The target is a putative superoxide dismutase from Weeksellaceae, possibly a single domain of it.

Target sequence: MKKIKFLFTVMAVFFMSQVVSAQTSEWKEKTEFHKVMSQTFHPAEEGNFAPIKSRIDEMETKAVAFKNSEIPADFGNKDAIKKSLKKLVKETKAFNKKIKSGASDEALKNDFMALHDTFHTIVGLCKAEDEHEH

Starting nanobody, numbered sequentially along the chain: QVQLQESGGGLVQAGGSLRLSCVASGRISSSDLSVWFRQAPGKERKFVAAIAGGNIIYAESVKGRFTISRDNAKNTVHLQMNSLKPEDTAVYYCHSWDRDTDKNYWGKGTQVTVSS

Folding the sequences together gives this model.
């Protein structure tokens, strides 16, 4: 494990994740999925579905990687997070199929909102864990 | 700023029902995460149910018996608990995560006791 404890002892130095107690572990697969979600969902909120249509395969790949990754040890809501990750993958795959079938933007809107809600449930469960673990 | 108040707990016989409510003193968006947790005496606090927008998640032990819902007009989240079992006995806590401000809020809890 790459410990970055020394980096936190220097003024203005930032820490790369390692510690069960020193900071919340970085969850690379969550961060990577979040990036794809935000970069595709914000345009869709404005009516532009071209980004999600072009990137849905990437989103599915990252959803699967997210589900298959190890939940950092400092999270306590692991069962709820695992259930939500299974749902995220299922919904992303279904959404991908719907996009590939040529569904209109209007037909895709509710499904993308549901997918976004599922991801934010995961984020919120992680946040509840972080405050509880103090 | 936001304060959460649970209500609706009490003593009930096995097989009975209770409806818990969590009222927020401030604004809670429908897109915010609301969670019910429970903690039995001497046990860790455990997840029960969550709602964010249209997404709902249940712990396996309560699925099919408990229903979480939100009344945005009243800033209230409910937990309908049916077919209650003695193992459902716990203090039930309401939790809210405001995704815009990244702030977490907890209620003080309400006792649910299920007798045989």
């Amino acid at each position: 494990m790459k410990k970055i404890k020394f980096l936190f002892t220097v003024m203005a130095v930032f820490f790369m994740s390692q510690v069960v107690s020193a900071q919340t572990s970085e969850w690379k697969e969550k961060t990577e999925f979040h990036k794809v979600m935000s970069q595709t969902f914000h345009p869709a909120e404005e009516g532009n579905f071209a980004p999600i249509k072009s990137r849905i395969d990437e989103m599915e790949t990252k959803a699967v990687a997210f589900k298959n990754s190890e939940i950092p040890a400092d999270f306590g809501n692991k069962d709820a997070i695992k259930k939500s990750l299974k749902k995220l993958v299922k919904e992303t795959k279904a959404f991908n199929k719907k996009i590939k079938s040529g569904a209109s933007d209007e037909a895709l809107k509710n499904d993308f909102m549901a997918l976004h809600d599922t991801f934010h449930t995961i984020v919120g469960l992680c946040k509840a864990e972080d405050e509880h673990e103090h | 700023q936001v304060q959460l108040q649970e209500s609706g707990g009490g003593l009930v016989q096995a097989g009975g029902s209770l409806r818990l409510s969590c009222v927020a003193s401030g604004r809670i968006s429908s897109s915010d995460l609301s969670v019910w947790f429970r903690q039995a005496p001497g046990k860790e606090r455990k997840f029960v149910a969550a709602i964010a927008g249209g997404n709902i998640i249940y712990a396996e032990s309560v699925k099919g018996r408990f229903t979480i819902s939100r009344d945005n007009a009243k800033n209230t989240v409910h937990l309908q608990m049916n077919s209650l079992k003695p193992e459902d006995t716990a203090v039930y806590y309401c939790h809210s995560w405001d995704r815009d401000t990244d702030k977490n809020y907890w209620g003080k809890g309400t006792q649910v006791t299920v007798s045989s």

All structures here are computed models, so every effect on binding is a prediction rather than a measurement.

## Position 99

With threonine in place of Arg99 in the binder's CDR3, predicted binding is weaker. The arginine rests against the target's His120, and the mutant yields no reliable pose. Threonine may be too short to reach that histidine, and the starting design remains the running best.

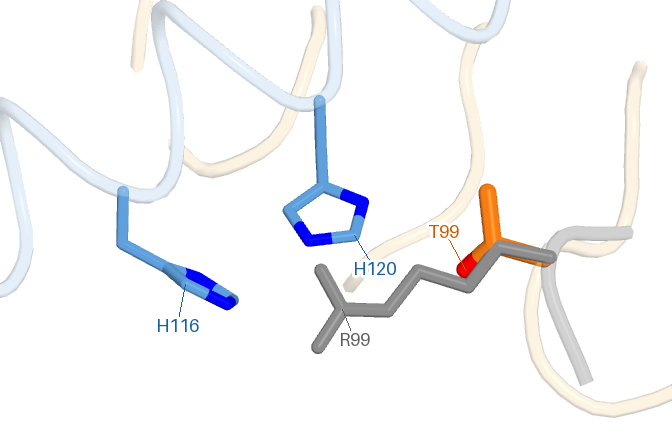
Threonine (orange) in place of Arg99 (gray), overlaid on the earlier pose beside target His116 and His120 (blue). Each close-up shows one of several predicted models, with close polar atoms joined by dashes; the text goes by what most predictions agree on, which may be fewer bonds.

## Positions 52 and 55

Proline in place of Ala52 and alanine in place of Asn55, both in CDR2, give a predicted loss. Ala52 only grazes the target's Asp117 and Thr121, whereas Asn55 hydrogen-bonds to target Lys87, Thr118 and Thr121. The mutant cannot be placed with confidence. Lost hydrogen bonds or a proline-strained loop could each be responsible.

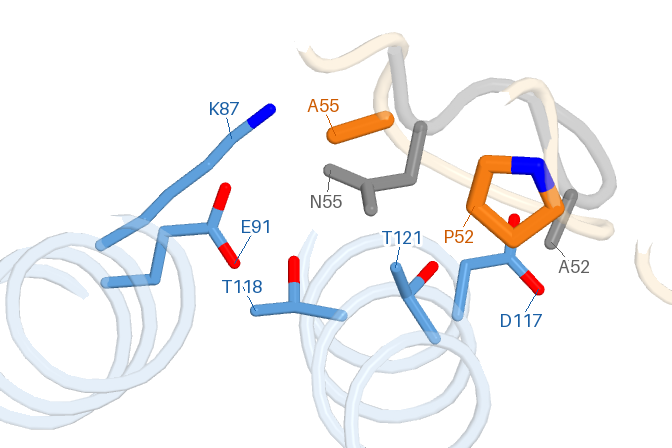
Proline at 52 and alanine at 55, overlaid on the earlier pose near target Lys87, Asp117, Thr118 and Thr121.

## Positions 52 and 55 again

Predicted binding is stronger with serine in place of Ala52 and threonine in place of Asn55. Serine, like alanine, makes only marginal contact. Threonine gives up the hydrogen bonds to target Lys87 and Thr121, but lies against Lys87, Asp117 and Thr118 and bonds to both the side chain and backbone of Thr118. Its compact, polar shape plausibly suits this helix surface, although neither substitution is tested alone. The mutant becomes the running best.

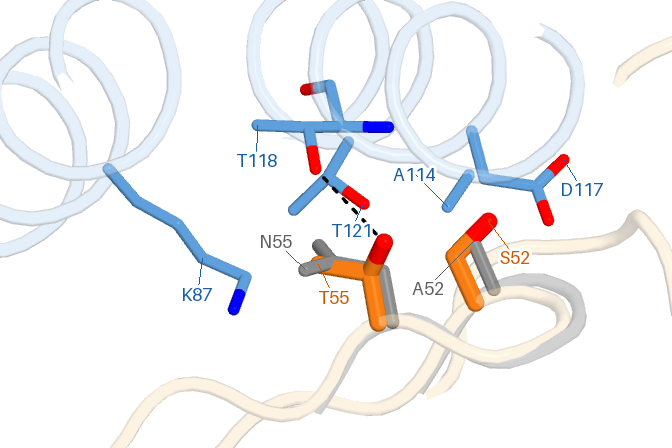
Serine at 52 and threonine at 55, with target Lys87, Asp117, Thr118 and Thr121.

## Positions 57 and 102

A mutant with valine in place of Ile57 and glutamate in place of Asp102 shows a predicted loss. Isoleucine meets the target's Ser84 and Lys87, while the smaller valine meets Lys83 instead. Glutamate keeps the salt bridge to target Lys127 but not aspartate's close packing against it. Either change in fit could account for the result.

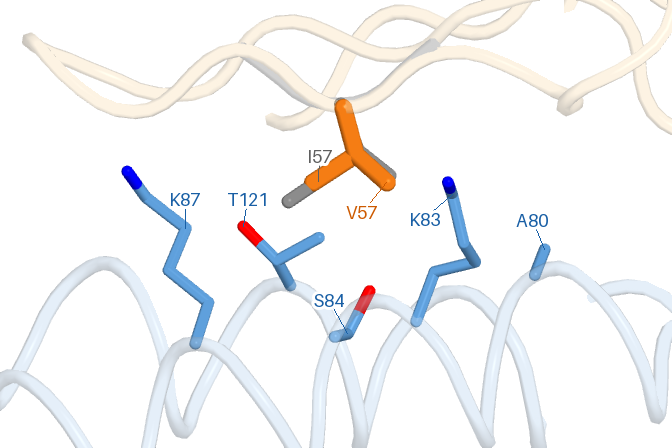
Valine in place of Ile57, with target Lys83, Ser84 and Lys87.

## Positions 57 and 104

Leucine in place of Ile57, together with aspartate in place of Asn104, makes predicted binding much weaker, and no dependable pose emerges. Leucine branches differently and may fit poorly against target Ser84 and Lys87. Aspartate lacks the amide with which Asn104 can donate a hydrogen bond to the backbone of target Lys127. The two effects cannot be separated.

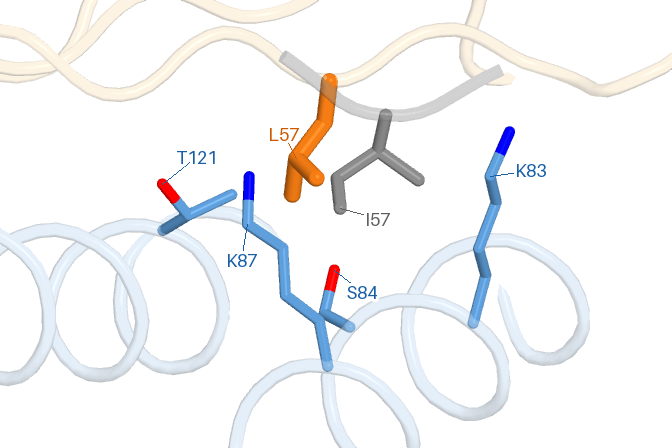
Leucine in place of Ile57, near target Ser84 and Lys87.

## Position 33

Phenylalanine in place of Leu33, in CDR1, brings a large predicted loss. Leucine sits against the target's Thr121, Gly124 and Leu125, where the glycine lets it approach the helix closely. A rigid ring may be harder to seat there in this design, but the mutant's placement is too uncertain to show a clash.

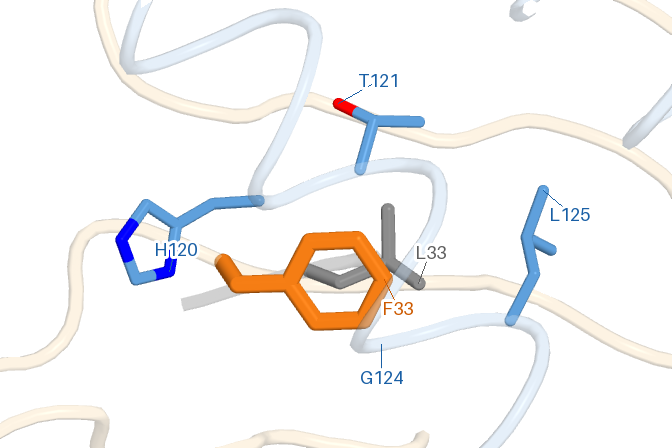
Phenylalanine in place of Leu33, near target Thr121, Gly124 and Leu125.

## Position 57

Predicted binding is far weaker with phenylalanine in place of Ile57. No trustworthy pose replaces the one in which isoleucine contacts target Ser84 and Lys87. Because this substitution stands alone, it suggests that the space beside that helix suits a compact aliphatic group better than an aromatic ring.

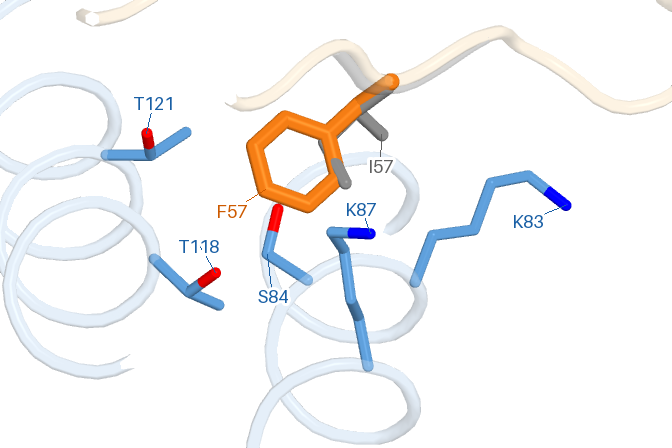
Phenylalanine in place of Ile57, overlaid on the earlier pose near target Lys83, Ser84 and Lys87.

## Position 52

A large predicted loss follows from glutamate in place of Ser52. Serine lies at the edge of contact with target Asp117 and Thr121, and the mutant has no well-defined pose. A longer, negatively charged side chain would probably be crowded here and repelled by Asp117.

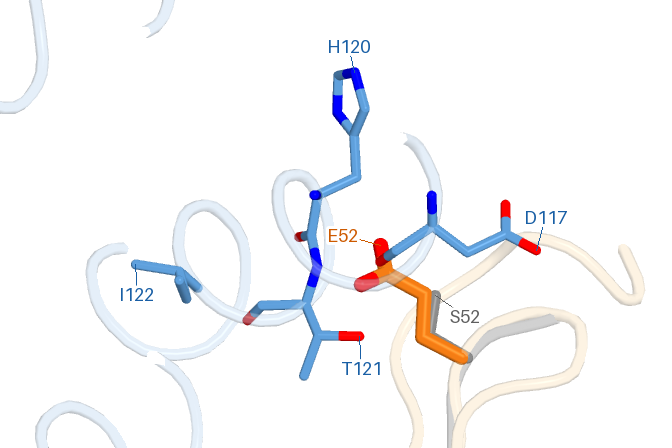
Glutamate in place of Ser52, overlaid on the earlier pose near target Asp117 and Thr121.

## Position 97

With tyrosine in place of Trp97 in CDR3, predicted binding is much weaker. Tryptophan spreads across the target's Val123, Gly124 and Lys127, while the mutant's binding mode is unresolved. The broad indole likely covers this shallow patch in a way that a smaller, hydroxyl-bearing ring cannot.

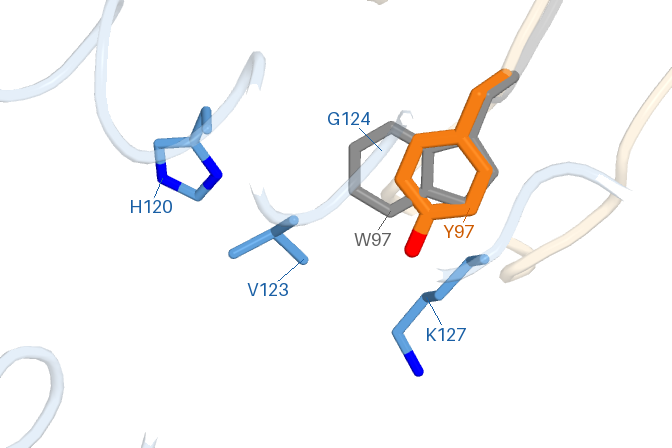
Tyrosine in place of Trp97, near target Val123, Gly124 and Lys127.

## Position 54

Arginine in place of Gly54 produces a predicted gain. Glycine offers only a backbone hydrogen bond to target Asp117. Arginine preserves it and reaches along the helix, lying against Ala114 and hydrogen-bonding to Asn110, while the binder's Thr55 picks up contact with target Thr121. The long side chain appears to extend the interface, and this mutant is the new running best.

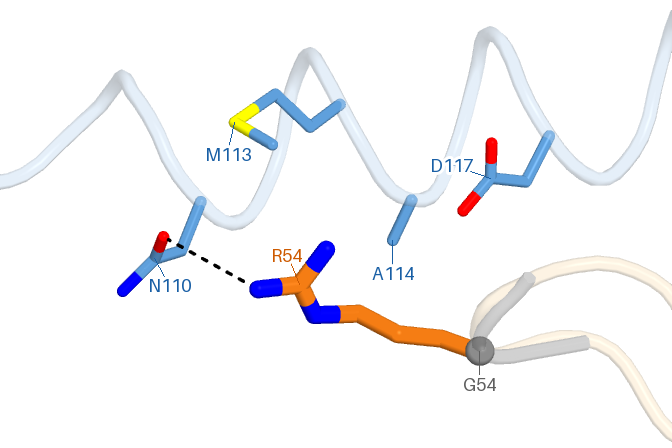
Arginine in place of Gly54, with target Asn110, Ala114 and Asp117.

## Position 102

Predicted binding weakens with tyrosine in place of Asp102. Aspartate nestles against target Lys127 and forms a salt bridge with it, whereas tyrosine merely brushes Glu131. Losing the charge pair is the likely cost.

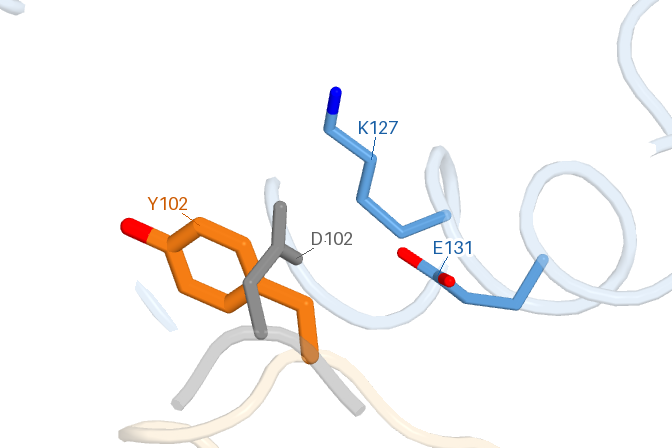
Tyrosine in place of Asp102, with target Lys127 and Glu131.

## Position 55

The mutant with glycine in place of Thr55 shows a large predicted loss. Threonine contacts target Lys87, Asp117, Thr118 and Thr121 and hydrogen-bonds to Thr118, but glycine retains only a faint touch on Asp117. The binder's Leu33 also parts from target Leu125, and its Arg54 from Ala114, suggesting that threonine steadies the surrounding interface.

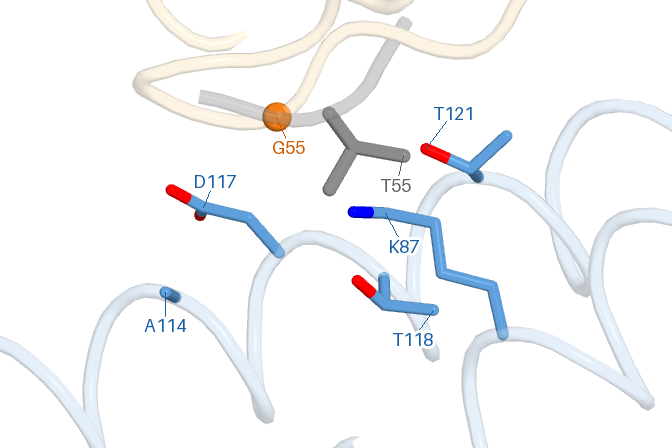
Glycine in place of Thr55, with target Lys87, Asp117, Thr118 and Thr121.

## Positions 54 and 57

Serine in place of Arg54 and valine in place of Ile57 leave predicted binding about the same. Serine keeps the backbone bond to target Asp117 but reaches neither Asn110 nor Ala114. Valine only skims the region around target Lys83 and Ser84 that isoleucine engages, and the binder's Thr55 loses contact with Thr121. These thinner contacts do not explain the level result. The running best keeps Arg54 and Ile57.

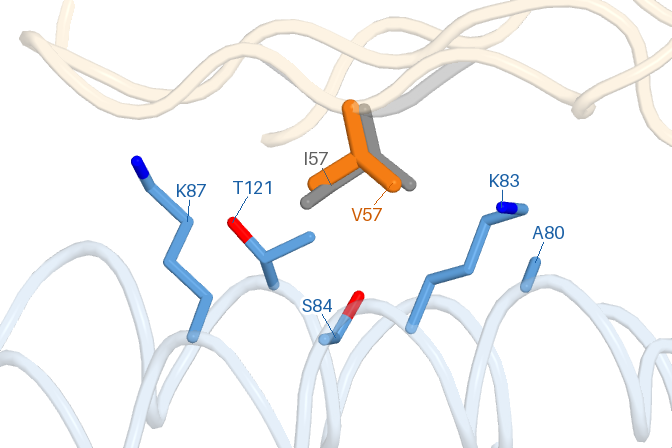
Valine in place of Ile57, with target Ala80, Lys83, Ser84 and Lys87.

## Position 33 revisited

With tryptophan in place of Leu33, the predicted loss is large. Leucine's fit against target Thr121, Gly124 and Leu125 gives way to an uncertain pose. The indole is probably too bulky for a site this close to the helix.

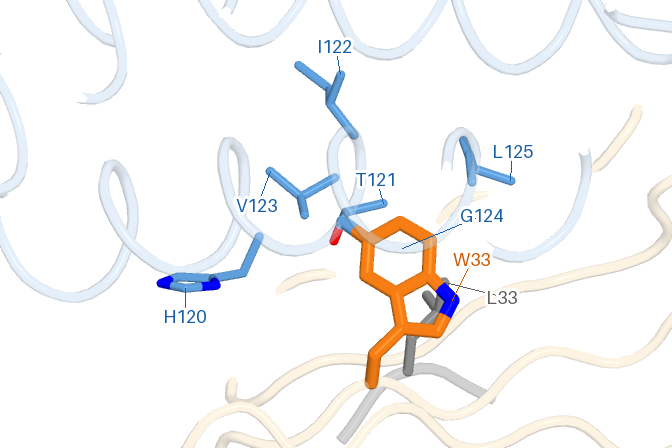
Tryptophan in place of Leu33, near target Thr121, Gly124 and Leu125.

## Position 55 revisited

Lysine in place of Thr55 makes predicted binding far weaker, and the mutant finds no convincing pose. The substitution removes the hydroxyl that bonds to target Thr118 and brings a long, positive side chain near target Lys87. Both crowding and repulsion are plausible.

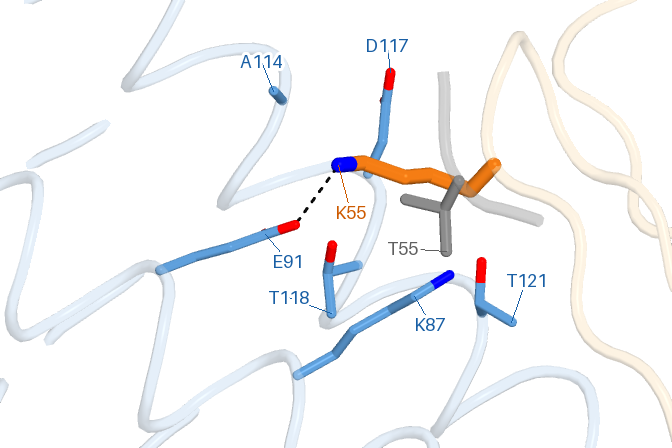
Lysine in place of Thr55, near target Lys87, Asp117 and Thr118.

## Position 33 with Arg54 present

Phenylalanine in place of Leu33, now in the design carrying Arg54, leaves predicted binding essentially unchanged. The ring meets target Thr121, Gly124 and Leu125, just as leucine does. The binder's Phe37 gains contact with target Ala128, and Arg54 bonds to the backbone of Asn110 but leaves Ala114, while Asp102 loses its packing against Lys127. The earlier large loss thus seems to depend on context, perhaps because Arg54 helps hold the pose. Leucine stays in the running best.

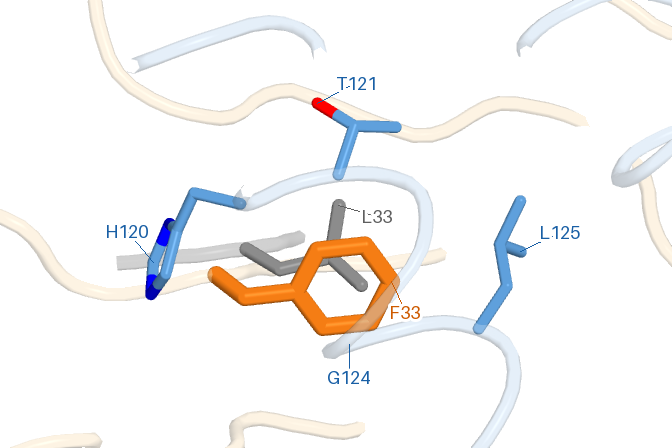
Phenylalanine in place of Leu33, with target Thr121, Gly124 and Leu125.

## Position 52 revisited

Predicted binding is much stronger with asparagine in place of Ser52. Where serine hardly reaches the target, asparagine hydrogen-bonds to the backbone of Asp117 and to Thr121. Its neutral amide seems long enough to bridge the gap without glutamate's extra length and charge. This mutant takes over as the running best.

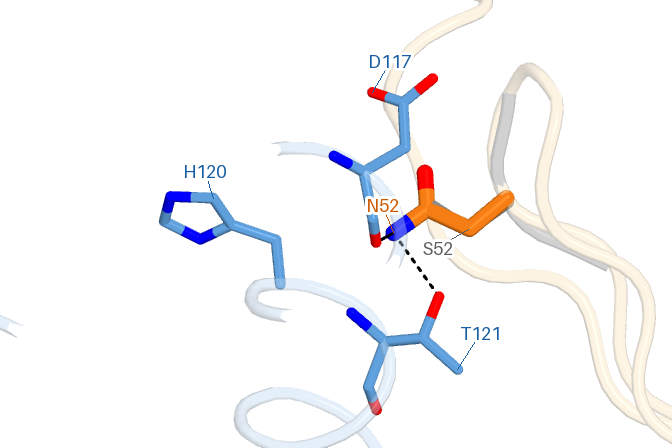
Asparagine in place of Ser52, with target Asp117, His120 and Thr121.

## Positions 52 and 54

Isoleucine in place of Asn52, combined with valine in place of Arg54, gives a predicted loss. Isoleucine touches target Asp117 and Thr121 without hydrogen bonding, and valine keeps the Ala114 contact but loses the bonds to Asn110 and Asp117. The binder's Trp97 gains target His120, but Leu33 loses Leu125, and Thr55 loses Thr121 and its bond to the Thr118 backbone. Nonpolar contact appears a poor exchange for hydrogen bonds here, though neither substitution can be singled out.

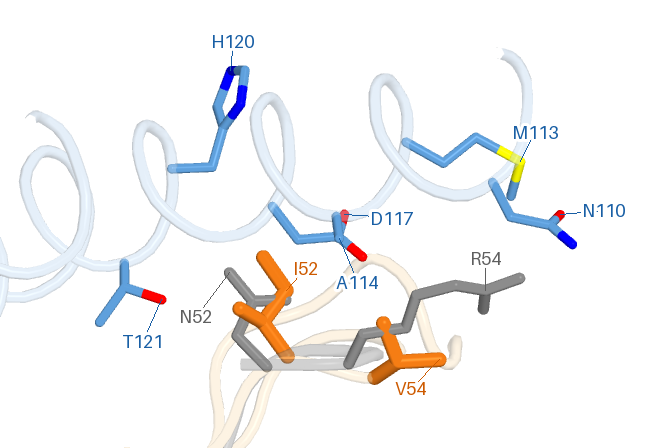
Isoleucine at 52 and valine at 54, with target Asn110, Ala114, Asp117 and Thr121.

## What the predictions favor

The best design overall has asparagine in place of Ala52, arginine in place of Gly54 and threonine in place of Asn55. Its predicted binding is much stronger than that of the starting nanobody, and its modeled interface is moderately confident.

Final sequence: QVQLQESGGGLVQAGGSLRLSCVASGRISSSDLSVWFRQAPGKERKFVAAINGRTIIYAESVKGRFTISRDNAKNTVHLQMNSLKPEDTAVYYCHSWDRDTDKNYWGKGTQVTVSS

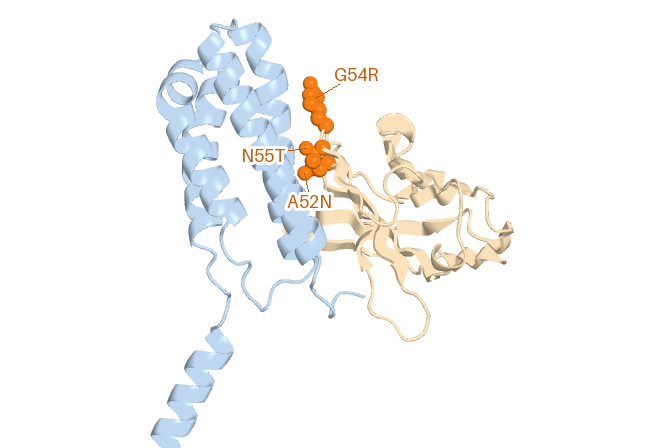
The final complex, with the target pale blue, the binder pale orange and the side chains that differ from the start as orange spheres.

The predictions favor a polar CDR2 facing the target helix from Asn110 to Thr121. Binder position 52 suits a neutral amide that bonds to Asp117 and Thr121, and position 55 a compact hydroxyl-bearing residue that bonds to Thr118. Arginine at 54 improves on glycine, although serine there, paired with valine at 57, does about as well.

Around target Gly124, the models favor nonpolar cover from the binder's Trp97 and Leu33, with phenylalanine at 33 tolerated only in the design carrying Arg54. They also favor keeping isoleucine at 57 against target Lys83 and Ser84, arginine at 99 against His120, and aspartate at 102 paired with Lys127. The substitutions to avoid are glutamate at 52, glycine or lysine at 55, tryptophan at 33, phenylalanine at 57, tyrosine at 97 or 102, and threonine at 99.